The target is a dehydrogenase from Rhizobium, or possibly one domain of it: MTAYTDPLFKLEDTLIDLRALVTLALFAVEHADDETFAAQKSTFCTTLYLMQEKLAACDATHKDMWLADCDAYQAEARH

The starting binder was a 122-residue nanobody: QVQLQESGGGLVQPGGSLTLSCAASGYTFSRYVMGWFRQAPGKENEGVAAILTSGGITTYADSVKGRFTISRDNAKDTVYLRMNSLKPEDTAIYYCASNDPRSTGDLGFDYWGQGTQVTVSS

Structure prediction before any mutation:
Amino acid sequence: MTAYTDPLFKLEDTLIDLRALVTLALFAVEHADDETFAAQKSTFCTTLYLMQEKLAACDATHKDMWLADCDAYQAEARH
Amino acid sequence: QVQLQESGGGLVQPGGSLTLSCAASGYTFSRYVMGWFRQAPGKENEGVAAILTSGGITTYADSVKGRFTISRDNAKDTVYLRMNSLKPEDTAIYYCASNDPRSTGDLGFDYWGQGTQVTVSS
Repeated sequence: MTAYTDPLFKLEDTLIDLRALVTLALFAVEHADDETFAAQKSTFCTTLYLMQEKLAACDATHKDMWLADCDAYQAEARH
Repeated sequence: QVQLQESGGGLVQPGGSLTLSCAASGYTFSRYVMGWFRQAPGKENEGVAAILTSGGITTYADSVKGRFTISRDNAKDTVYLRMNSLKPEDTAIYYCASNDPRSTGDLGFDYWGQGTQVTVSS
């Protein structure tokens, strides 16, 4: 059995990474002036792209869980 | 039970250097944000630097940019703050902090160390 067969574990793992990325982004915004923030623009963009990647992973996991629930409903309804 | 323990504080002259360490225990270190904060007497807590432990992405407060460097050693579960060109204005209690990756509350720093004093005076 691998992590790929447990969508709840995958979702939790992805949320952990996403929370860390948001915390870092908030720190950067709260503690840099405009000049310092401009110097860190590449780092901020990298953080946002990583957040986008984690959001897509959450969406994919959610769709997998939703489809599994739909299959279970239809199997149960045939009885 | 997350525990953070700072060390490396002390008295230093202006222009001097110090390196602070923060040892972490009680969780998997490599998936978290670690930060350094400081509080001078009569002032609010101020963020100094933060690092994403999984990827080494760093950010700094304006007041320390170019003088301070945050780094990590995931094998030792330790975060460092190398402080160069220290000024009297850097005098404060320095705290290590981390997020709680499973928190459903605010997306900030949830775990805090006891603090270590840094004093910069001639």

The site lay mostly on helices. Its middle was largely nonpolar, formed by the target's Ala20, Thr23, Leu24 and Phe27. At one end sat the target's charged Glu12, Asp13, Asp17 and Arg19, and at the other its Gln40 and a loop carrying His31. The nanobody covered this surface with its three binding loops, CDR1 to CDR3, and part of its framework.

Every structure here was modeled, and every verdict on binding is a prediction rather than a measurement. Residues are numbered sequentially along each chain, not by an antibody scheme, and all mutations are in the binder.

Applied to the starting binder, Val33→Asp, Thr59→Ser and Leu107→Asp were predicted to be detrimental to binding. Val33 had rested on the target's Ala20, Thr23 and Leu24, Thr59 on its Phe27 and Ala28, and Leu107 on its Arg19 and Val22. The variant could not be placed reliably, so its contacts are unknown. Burying carboxylates against a mostly nonpolar surface was a plausible cost.

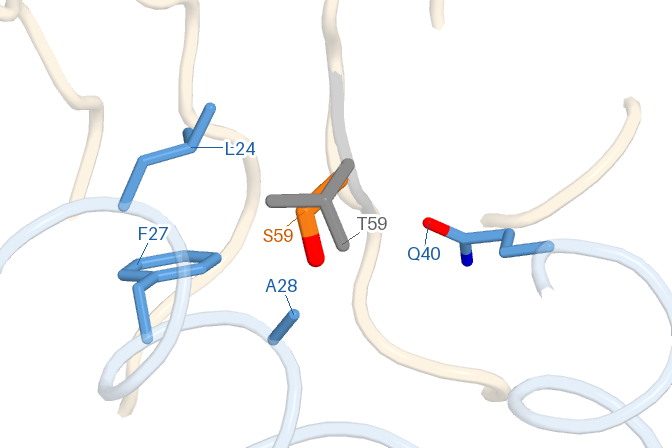
Thr59→Ser laid onto the starting pose near target Phe27, Ala28 and Gln40, with the old side chain gray, the new one orange and target residues blue. These views use one predicted model apiece and draw its polar contacts as dashes; the description keeps to bonds found in a majority of the models.

Predicted affinity for the Phe29→Ser, Arg31→Trp variant went up. In CDR1, Arg31 had formed salt bridges with the target's Asp13 and Asp17. Tryptophan instead lay against target Asp17, Leu21, Leu50 and Lys54, with a backbone hydrogen bond to that aspartate. A broad ring may be worth more here than exposed charge pairs, which compete with water. Position 29 made no lasting contact either way, though it could have helped indirectly. This became the running best.

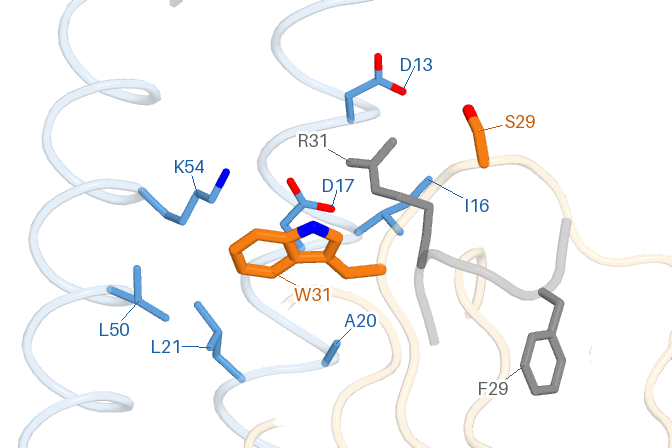
Arg31→Trp and Phe29→Ser, with target Asp13, Asp17, Leu21, Leu50 and Lys54.

With Ile57→Leu, Thr58→Ser and Pro101→Leu added, the complex was expected to be more stable. Position 57 in CDR2 shifted from the target's Leu24 and Thr43 to its Thr43 and Thr46, perhaps because leucine branches farther from the backbone. Before and after, position 58 only grazed target Thr43, and position 101 only grazed target Ile16. The credit cannot be divided, and all three mutations were carried forward.

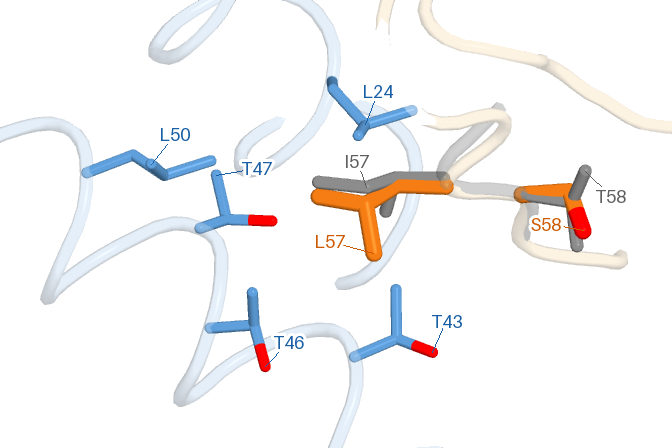
Ile57→Leu and Thr58→Ser beside target Leu24, Thr43 and Thr46.

The pair Gly55→Lys and Leu107→Gly was a predicted gain for binding. Lys55 reached the target's Leu50, where glycine had made no steady contact; lysine's long hydrocarbon stem can serve as a packing surface. In CDR3, position 107 gave up its packing on target Arg19 and Val22 and made a backbone hydrogen bond to target Thr23, possibly because glycine let the loop settle closer. Both mutations joined the running best.

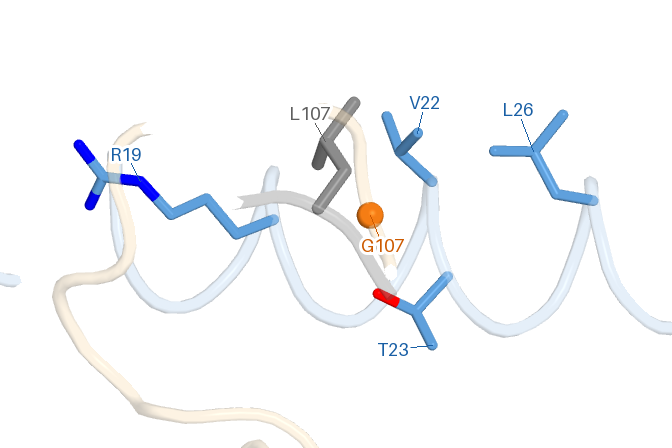
Leu107→Gly near target Arg19, Val22 and Thr23.

The binder was next altered by Asn99→Leu, Leu101→Glu and Gly108→Leu. Its modeled grip was greatly loosened. Leu99 leaned on the target's Arg19 and the Glu101 backbone bonded to it, while Leu108 found no steady partner. Meanwhile, positions 101 and 102 both left target Ile16, Gly107 lost its bond to target Thr23, and Val33 came off target Leu24. Together the mutations may have reshaped CDR3, and none was kept.

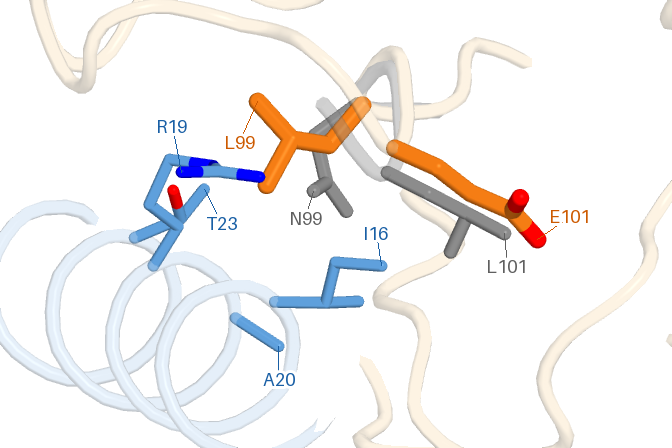
Asn99→Leu and Leu101→Glu, with target Ile16, Arg19, Ala20 and Thr23.

Two reversions, Trp31→Arg and Leu101→Pro, came next. What followed for predicted binding was impairment. Arg31 recovered its salt bridges to the target's Asp13 and Asp17 but gave up the ring's contacts with target Leu21 and Lys54. Pro101 still touched target Ile16, although neighboring Arg102 no longer did. This fit a preference for tryptophan at 31 without isolating it, and the running best stood.

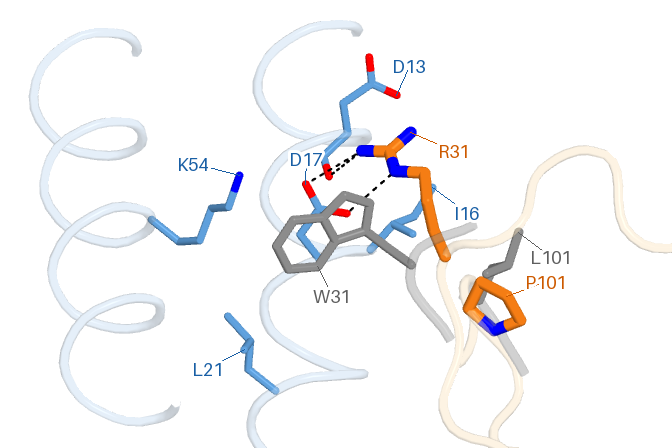
Trp31→Arg and Leu101→Pro among target Asp13, Ile16, Asp17, Leu21 and Lys54.

Applied to the running best, Tyr32→Gln and Leu101→Ile were predicted to hurt binding. Tyr32 had only brushed the target's Ala20, and glutamine made no steady contact. Ile101 met target Ile16 as leucine had. The clearer losses lay elsewhere, with Val33 leaving target Leu24 and Arg102 leaving target Ile16, which suggests a shift in how the loops sat. The pair was dropped.

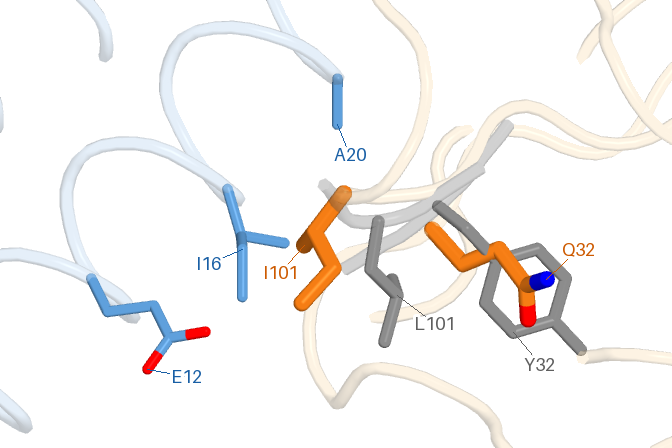
Leu101→Ile and Tyr32→Gln near target Glu12, Ile16 and Ala20.

Predicted affinity for the Ser29→Tyr, Leu57→Phe variant fell sharply. Tyr29 settled against the target's Ile16, and Phe57 added target Leu50 to the two threonines that leucine had touched. Elsewhere, Asp62 gained a hydrogen bond to target Thr36, but Ala61 lost target His31 and Arg102 lost target Ile16. The bulky rings may have nudged the whole binder, though the contacts do not readily explain so large a drop. Neither was kept.

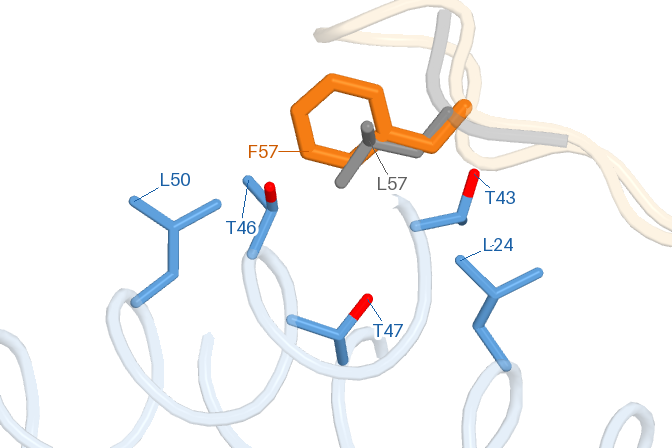
Leu57→Phe beside target Thr43, Thr46 and Leu50.

Once the binder acquired Tyr32→Trp and Ile51→Lys, the complex was computed to be far less stable. Old and new residues alike barely reached the target, at its Ala20 and Leu24 respectively, and Trp31 and Leu57 even gained packing. The contacts therefore offer no explanation. Position 51 usually faces into a nanobody's core, where a lysine could unsettle CDR2. The running best was unchanged.

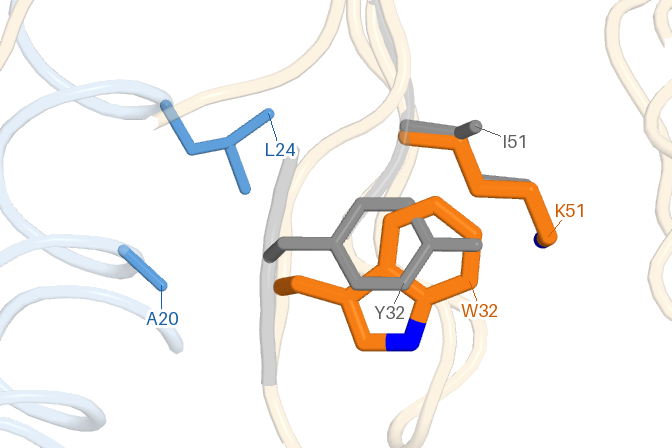
Tyr32→Trp and Ile51→Lys, with target Ala20 and Leu24.

Ser29→Asn with Leu57→Met amounted to a predicted loss for binding. Asn29 only skimmed the target's Asp13 and Ile16. Met57 kept target Thr43 and Thr46 and spread onto target Leu24, Thr47 and Leu50, while Arg102 slipped off target Ile16. Touching more residues need not mean fitting better, and holding a flexible methionine still may carry a cost. This variant was set aside.

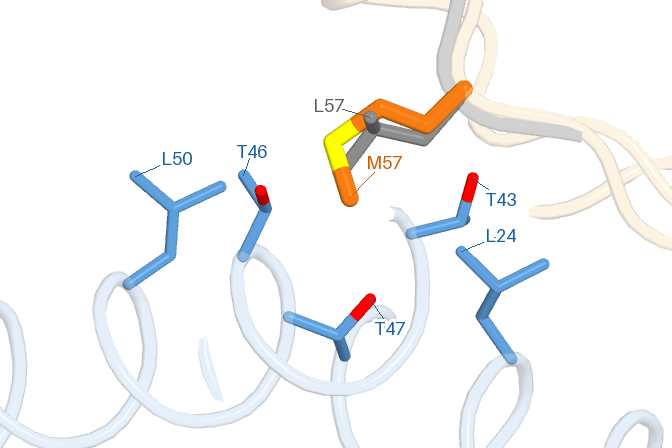
Leu57→Met among target Leu24, Thr43, Thr46, Thr47 and Leu50.

The mutations Leu57→Ala and Thr59→Glu left the binder's predicted grip much looser. No trustworthy pose emerged, so only the old contacts can guide us. Alanine probably could not fill leucine's place on the target's Thr43 and Thr46. Glutamate brought length and charge where Thr59 had nestled against target Phe27 and Ala28 and hydrogen-bonded to target Gln40. Both were discarded.

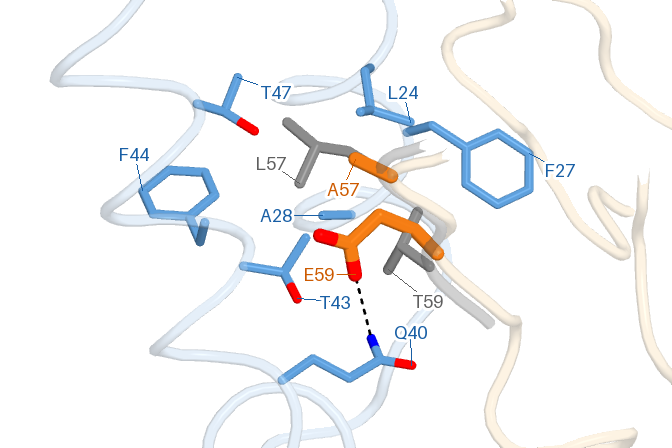
Thr59→Glu and Leu57→Ala laid onto the earlier design's pose, near target Phe27, Ala28, Gln40 and Thr43.

The binder was then changed by Leu101→Arg and Gly107→Ile, and the computed result was weaker binding. Arg101 stayed on the target's Ile16. Ile107 lay against target Val22 and Thr23, and the backbone bond to that threonine passed to Gly108. However, Arg102 lost both its salt bridge to target Glu12 and its contact with target Ile16, perhaps pushed away by the new positive charge next door. The running best remained.

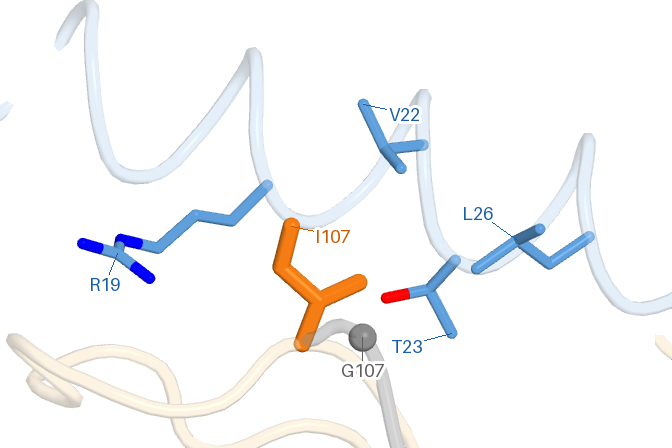
Gly107→Ile near target Arg19, Val22, Thr23 and Leu26.

Introducing Ser29→Arg and Val33→Ile was predicted to be detrimental. Where serine had hardly touched the target, Arg29 formed salt bridges with its Asp13 and Asp17. Ile33 covered target Ala20, Thr23 and Leu24 just as valine had. But Arg102 lost its bridge to target Glu12, and the extra carbon at 33 may have crowded the helix. Neither mutation was carried forward.

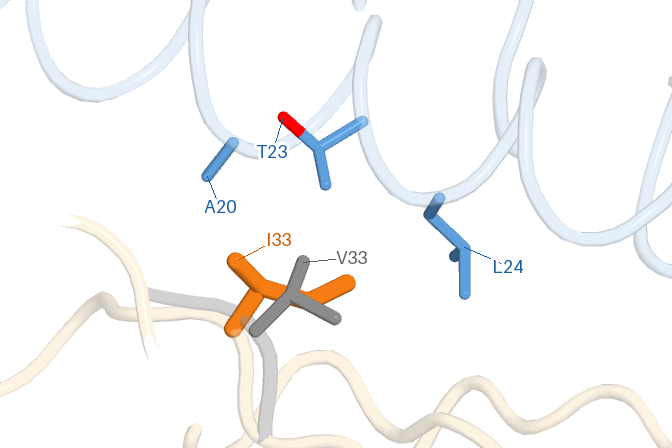
Val33→Ile facing target Ala20, Thr23 and Leu24.

Predicted affinity for the variant with Ser29→Arg, Trp31→Ala and Leu52→Tyr went down. Arg29 paired with the target's Asp13. Tyr52, replacing a loosely engaged leucine, hydrogen-bonded to target Asp17 and covered target Ala20, Leu21 and Leu50. Against that, Ala31 kept almost none of tryptophan's packing, and Arg102 lost its bridge to target Glu12 and its hold on target Ile16. The new contacts apparently did not repay the old, and the variant was dropped.

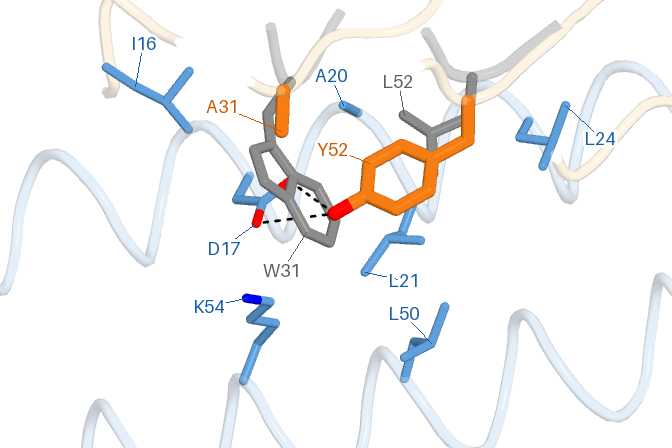
Leu52→Tyr and Trp31→Ala, with target Asp17, Ala20, Leu21, Leu50 and Lys54.

With Leu57→Val, Arg102→Asp and Phe109→Met, the complex was expected to be much less stable. The shorter Val57 traded the target's Thr46 for its Leu24, as the original isoleucine had done. Asp102 could not pair with the like-charged target Glu12 and merely brushed target Arg19. Met109 kept target Thr23 but lost the ring-to-ring contact with target Phe27. Any of these could have contributed, and none was retained.

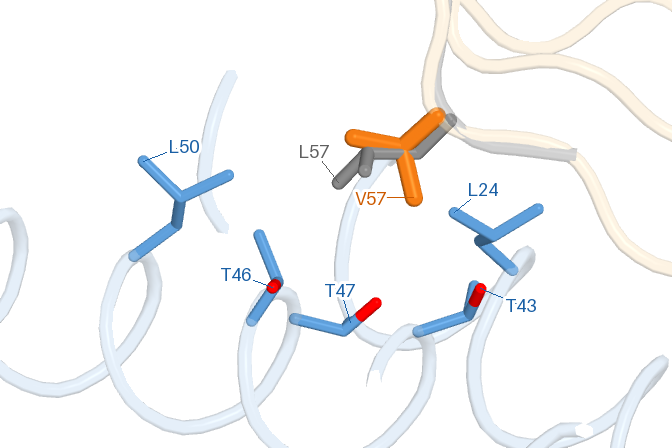
Leu57→Val beside target Leu24, Thr43 and Thr46.

Leu52→Arg with Leu57→Phe came out as a large predicted loss. Leu52 had hovered over the target's Ala20, Leu21 and Leu24, and Leu57 had rested on its Thr43 and Thr46. The variant's placement was too uncertain to read new contacts. A charge over that nonpolar patch, a bulky ring at 57, or both may have been responsible. The running best stayed as it was.

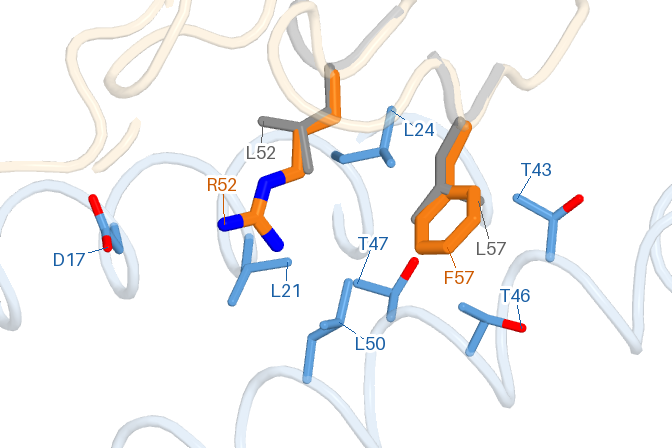
Leu52→Arg and Leu57→Phe laid onto the earlier design's pose, near target Leu21, Leu24, Thr43 and Thr46.

The best design overall carried Phe29→Ser, Arg31→Trp, Gly55→Lys, Ile57→Leu, Thr58→Ser, Pro101→Leu and Leu107→Gly. It was predicted to bind far better than the start, with moderate confidence in its modeled interface.

Its sequence was: QVQLQESGGGLVQPGGSLTLSCAASGYTSSWYVMGWFRQAPGKENEGVAAILTSKGLSTYADSVKGRFTISRDNAKDTVYLRMNSLKPEDTAIYYCASNDLRSTGDGGFDYWGQGTQVTVSS

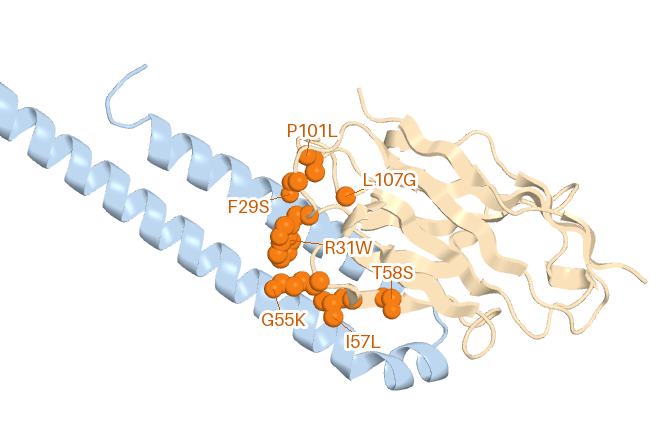
The whole final complex, with the target pale blue, the binder pale orange and the side chains that differ from the start as orange spheres.

For this target, the predictions favor an uncharged, closely fitting center: a compact Val33 on the target's Ala20, Thr23 and Leu24, with the binder's Phe37, Ala50, Thr59 and Phe109 gathered around target Phe27. Thr59 and the Tyr60 backbone add hydrogen bonds to target Gln40. Around that center, they favor a broad ring at 31 for target Asp17, Leu21 and Lys54, a long side chain at 55 to reach target Leu50, and leucine at 57 for target Thr43 and Thr46. In CDR3, the preferred arrangement has Leu101 and Arg102 on target Ile16, that arginine paired with target Glu12, and the Ser103 and Gly107 backbones bonded to target Arg19 and Thr23 respectively.

Because mutations always came in groups, each single-position preference remains an inference. With that caveat, the predictions argue against new charges at 33, 51, 52 or 59, against resizing Leu57, and against buying extra contacts at the expense of those made by Trp31 and Arg102.